The target is the bacterial allophycocyanin alpha-B chain.

Target sequence: MSLITELILNADSEARYPAPKEIRIFQDFLKTGERRIRIAKTLAENEQRIVQNGSARFWERCPNTPSNSGNERKTASCQRDQGWYVRLIAYSILAGSERPLEEIGTFGIKEMYNNLEIPIRNIAECMRCLKEEAMSLMSEEDGAEVAPYFDLIINSLS

Starting binder sequence: SRRKRARKILRAAIRILKRLARDDPELQEKLEEAENDDDEELEEAAEIVEEVIEQLRSSGAMGPAHPLFDMLDDLVEILRRILDSDD

All structures and effects described here are a model's predictions, not measurements, and real binding may differ.

## Mutant 1

Problem: The binder receives R19->L, R22->P, L68->F and L75->G together. Is this mutant predicted to be affinity-enhancing, affinity-reducing or neutral?

Solution: Strongly affinity-reducing, in the prediction. In the starting binder, R19 (helix 1) and R22 (the following loop) form salt bridges with target E103. On helix 4, L68 lies against target W84 and M112, and L75 against target N115 and L116. The mutant cannot be placed reliably. Losing both charge pairing and hydrophobic fit may be responsible, but no single substitution can be blamed.

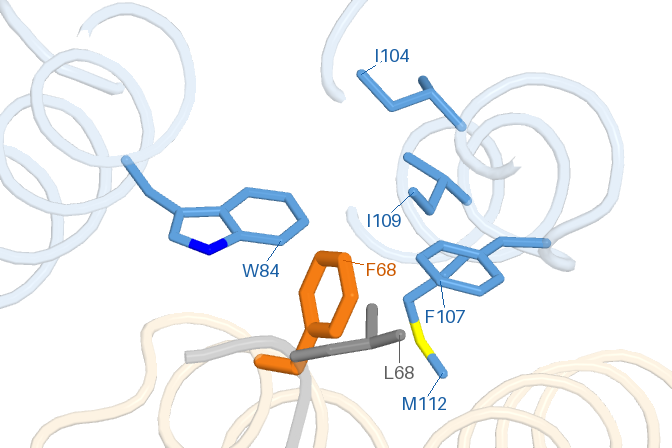
L68->F near target W84, I104 and M112, with the old side chain gray, the new one orange and target residues blue. Throughout, dashed lines are the polar contacts of just the one model drawn; the discussion ignores those that don't recur across predictions.

## Mutant 2

Problem: Does A65->L make the modelled association less stable?

Solution: No, predicted stability is about the same. Either side chain at this helix 4 position only grazes target I104, so the added bulk finds little to rest on. The starting binder stays.

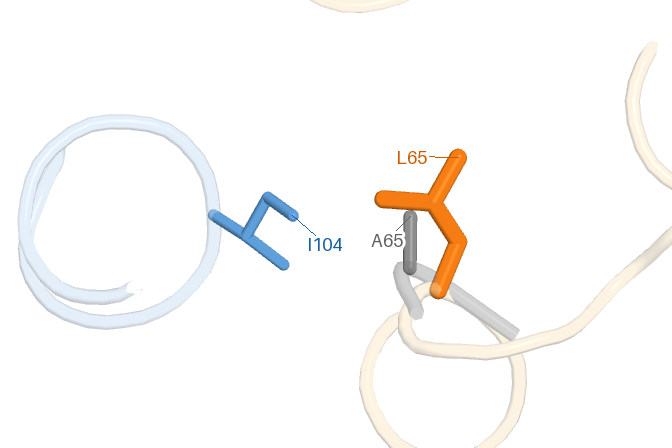
A65->L beside target I104.

## Mutant 3

Problem: Is predicted binding lower or higher after K8->I?

Solution: Neither; it is essentially the same. K8 on helix 1 brushes target N115, and isoleucine brushes both N115 and E111. Such marginal contact seems indifferent to charge, and K8 remains.

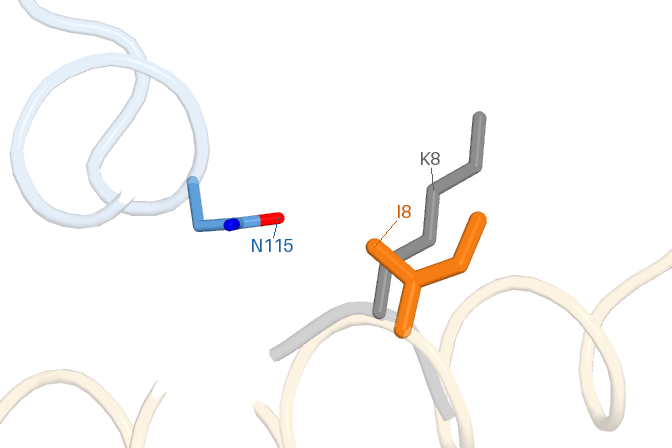
K8->I beside target N115.

## Mutant 4

Problem: Does G63->N help or hurt predicted binding?

Solution: It hurts. G63 on helix 4 has no lasting contact with the target, yet the mutant has no dependable binding geometry. The contacts do not explain the loss, and glycine stays.

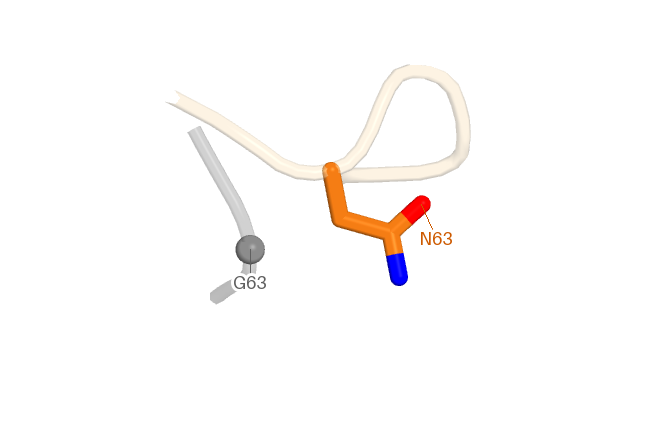
G63->N overlaid on the earlier design's pose, with no target residue near enough to draw.

## Mutant 5

Problem: What verdict would you give M71->R for binding the target?

Solution: Favourable; predicted binding goes up. M71 on helix 4 rests against target D81, W84 and M112. Arginine gives up W84 but keeps M112, reaches target S77 and L116, and forms a salt bridge with D81. A long chain with a charged tip probably suits this mix of hydrophobic and acidic surface. The gain comes despite the nearby positive charge of target R80, and despite binder L72 leaving target M112 and binder E77 leaving target R73. This becomes the best design so far.

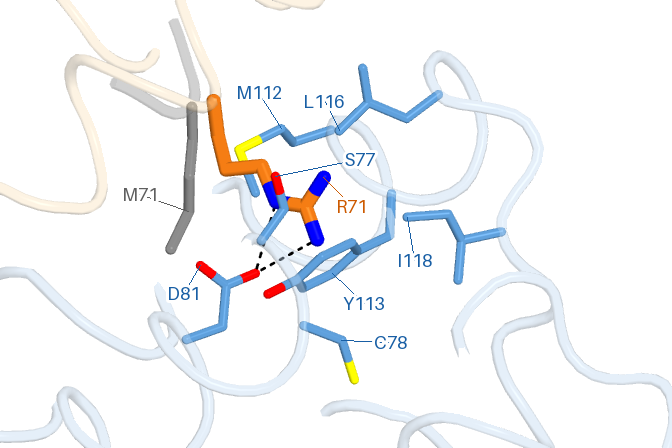
M71->R among target S77, D81, M112 and L116.

## Mutant 6

Problem: How would you classify the expected effect of L68->S on affinity?

Solution: Strongly affinity-reducing, as modelled against the best design so far. Small, polar serine only skims target W84 and I104, probably leaving the space between W84 and M112 unfilled. Binder I16 also parts from target G108, and binder P67 from target R80. Binder E77 regains its salt bridge with target R73, but that does not compensate.

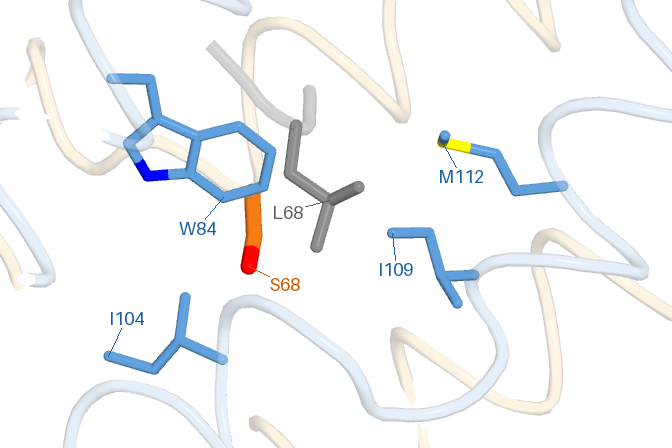
L68->S near target W84, I104 and M112.

## Mutant 7

Problem: Is the association expected to be less stable with L68->M?

Solution: No, its predicted stability hardly changes. Like leucine, methionine touches both target W84 and M112, which suggests that a flexible hydrophobic chain with enough reach can serve here. With nothing gained, L68 stays.

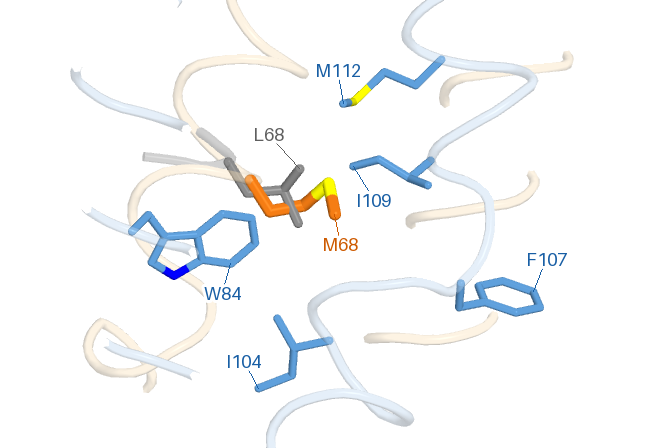
L68->M near target W84 and M112.

## Mutant 8

Problem: Does L75->F leave modelled binding lower or higher?

Solution: Much lower. In the best design so far, L75 nestles against target M112, N115 and L116. With phenylalanine, no convincing complex emerges. The rigid ring may be too bulky for this site, so leucine is retained.

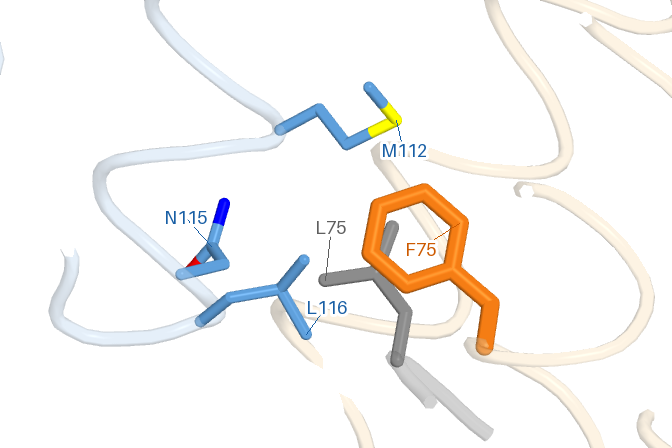
L75->F near target M112, N115 and L116.

## Mutant 9

Problem: In the prediction, does P64->H help or hurt?

Solution: It helps greatly. Histidine at this helix 4 position preserves proline's backbone hydrogen bond to target W84 and its contact with I104, though it loses target Y91. Elsewhere, binder L20 now meets target I104, and binder D74 and E77 gain salt bridges with target R73. The benefit may therefore come from better seating of the whole binder. This is now the best design so far, carrying H64 and R71.

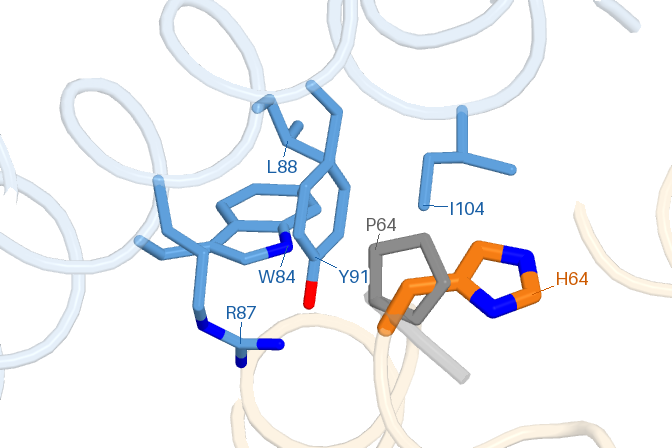
P64->H among target W84, Y91 and I104.

## Mutant 10

Problem: What is your verdict on I9->L?

Solution: Very unfavourable; predicted binding drops sharply. Both isoleucine and leucine at this helix 1 position lean on target N115, so the contacts offer no explanation. The substitution is not kept.

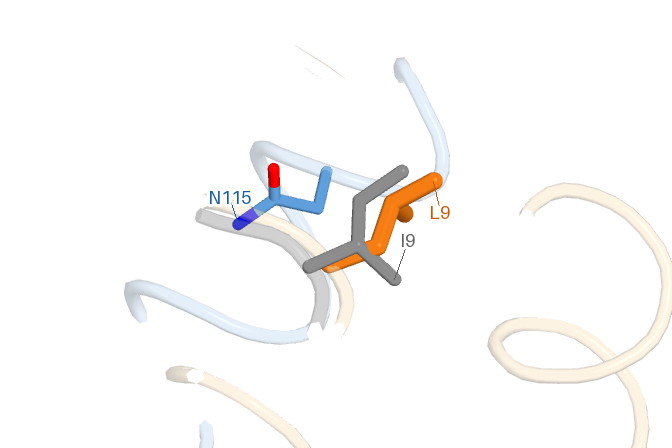
I9->L beside target N115.

## Mutant 11

Problem: Should R22->E be classed as enhancing, reducing or neutral for computed affinity?

Solution: Neutral, by the prediction. Reversing the charge removes the salt bridge with target E103 and leaves this loop position without a regular partner. That pairing apparently contributes little, although R22 is retained.

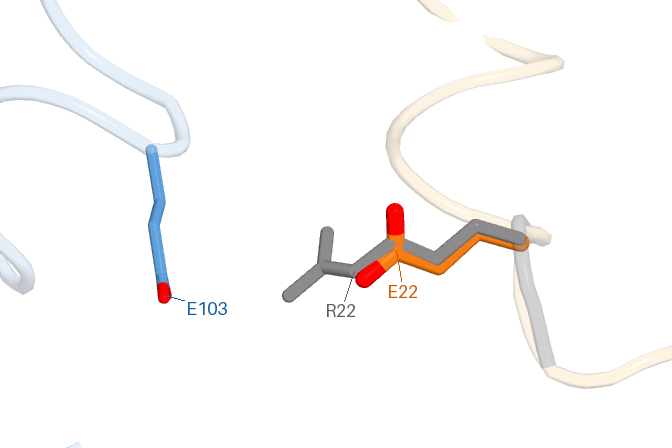
R22->E near target E103.

## Mutant 12

Problem: Does L68->V destabilise the predicted complex?

Solution: Yes, it is predicted to be far less stable. Valine touches target W84 and I104 but no longer reaches M112, and binder H64 loses its contact with I104. Alongside serine and methionine, this suggests that position 68 needs length as well as hydrophobicity. Leucine stays.

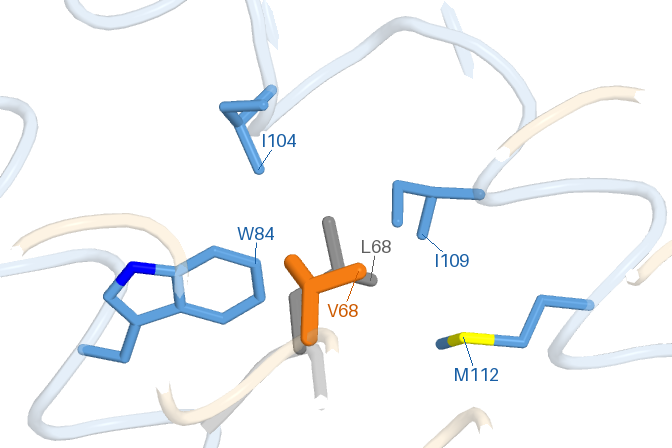
L68->V near target W84, I104 and M112.

## Mutant 13

Problem: Is expected binding lower or higher when I9->S, R19->V, H64->Q and L68->F are combined?

Solution: Far lower in the model, and the binder shifts on the target. S9 and Q64 make no consistent contact, so the backbone hydrogen bond to target W84 disappears. Position 19 moves from target F107 to E111. F68 leaves target W84 and sits against F107, G108, I109 and M112.

Helix 1 changes partners too: binder K8 replaces R5 in pairing with target E117, binder R15 and I16 meet target N115, and binder A12 leaves target E111. The shift cannot be traced to one substitution, and none is kept.

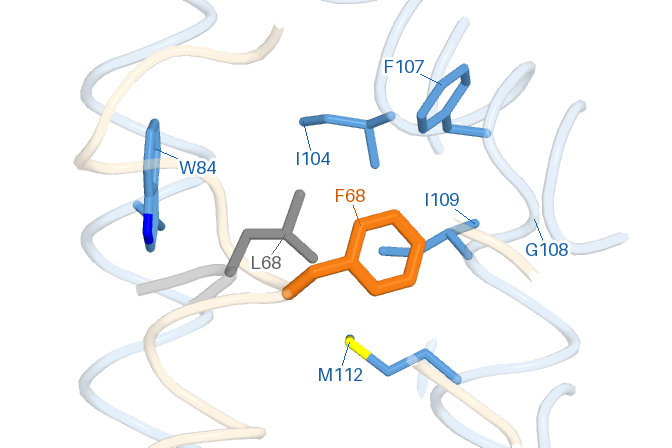
L68->F among target W84, F107, G108, I109 and M112.

## Mutant 14

Problem: Taken together, do I9->L, R19->H, E40->G and L79->A help or hurt modelled binding?

Solution: They help. H19 keeps arginine's contact with target F107 and adds a hydrogen bond to the backbone of target E103. L9 still rests on target N115, to which binder R5 gains a hydrogen bond. Positions 40 (in a loop) and 79 (helix 4) have no sustained target contact before or after. Binder R15 loses target F107, and binder I78 loses target L116.

The new hydrogen bonds may contribute, but no substitution can be credited individually. I9->L is harmful alone in mutant 10, so its effect seems to depend on context. The whole set enters the best design so far.

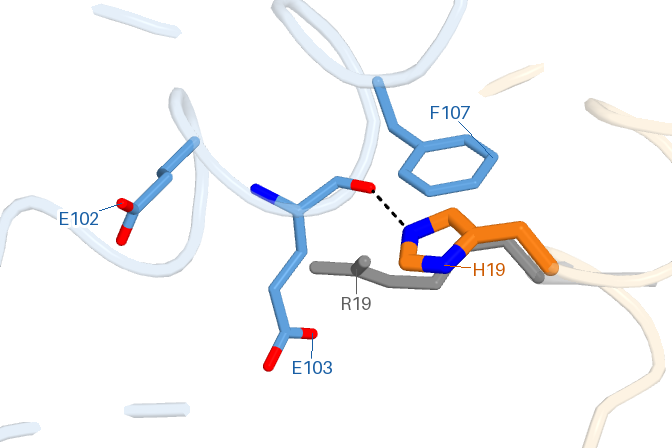
R19->H near target E102, E103 and F107.

## Mutant 15

Problem: How would you judge L9->I, R15->K, G63->R and D74->E as a group?

Solution: Neutral; predicted binding is flat. I9 keeps the contact with target N115. K15 preserves the salt bridge with target E111 and leans on F107, while E74 exchanges target R73 for R80 as its charged partner. R63 loses glycine's faint contact with target R87, and binder I78 regains target L116. These trades may be harmless or may cancel out, and none is carried forward.

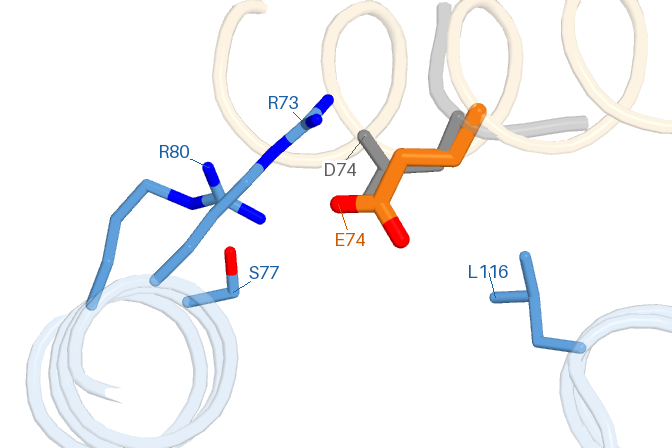
D74->E near target R73 and R80.

## Mutant 16

Problem: On the best design so far, is G63->N expected to enhance affinity, reduce it or leave it unchanged?

Solution: Predicted affinity is about unchanged. The slight contact with target R87 disappears, while binder K8 settles against target N115. The same substitution hurts in mutant 4, so the improved interface may be more forgiving. G63 remains.

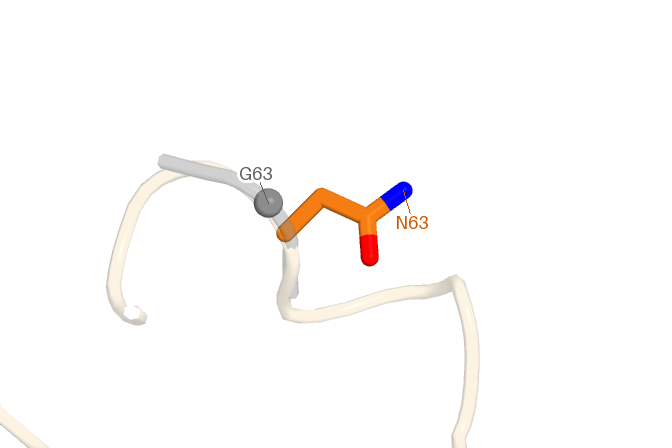
G63->N, with no target residue close enough to show.

## Mutant 17

Problem: Does R81->E in the binder make the computed association less stable?

Solution: No, predicted stability is much the same. Neither side chain at this helix 4 position engages the target consistently. Binder R5 loses its hydrogen bond to target N115 at no evident cost, and the substitution is not adopted.

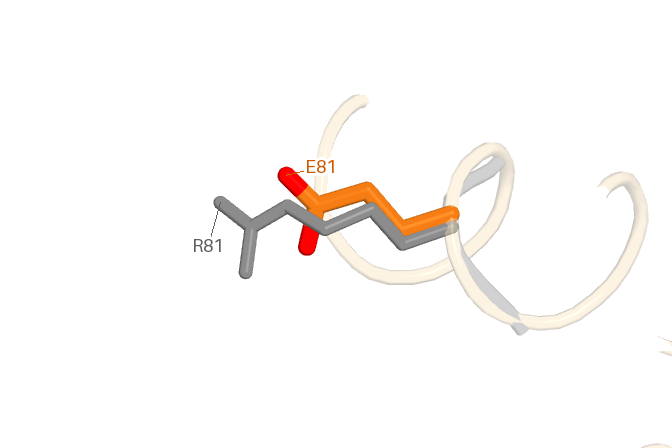
R81->E on the binder, with no target residue within drawing range.

## What the target wants

The best design overall is mutant 14, predicted to bind far better than the start, with a confidently modelled interface. It carries I9->L, R19->H, E40->G, P64->H, M71->R and L79->A.

Final binder sequence: SRRKRARKLLRAAIRILKHLARDDPELQEKLEEAENDDDGELEEAAEIVEEVIEQLRSSGAMGHAHPLFDRLDDLVEIARRILDSDD

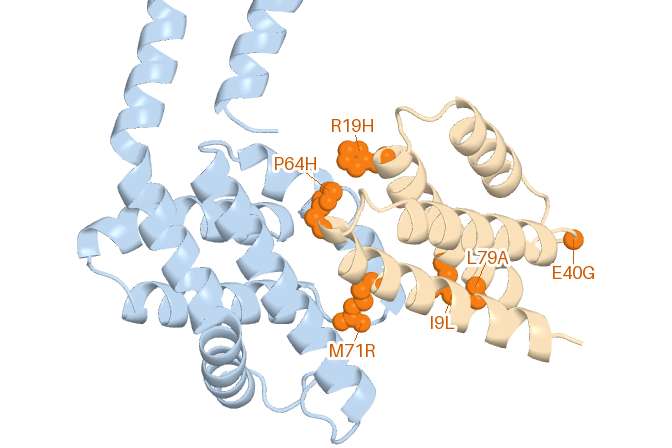
The final complex, with the target pale blue, the binder pale orange and side chains that differ from the start as orange spheres.

On binder helix 4, the predictions favor leucine or methionine at 68, spanning target W84 and M112, and leucine at 75 against target M112, N115 and L116. They favor arginine at 71, paired with target D81, and histidine at 64, beside target W84 and I104. Acidic side chains at 70, 74 and 77 complement target R80 and R73.

On helix 1, the favored design places hydrophobic I16 and L20 against target M112 and I104, and basic R5 and R15 against target E117 and E111. H19 meets target E103 and F107, though its support comes only from a combined mutant. Position 9 covers target N115, and the choice between leucine and isoleucine depends on context.

The predictions argue against short side chains at 68, phenylalanine at 75, and stripping several interface contacts at once. The substitutions tried at binder positions 8, 22, 65 and 81 offer no predicted gain, and glycine remains the safer choice at 63.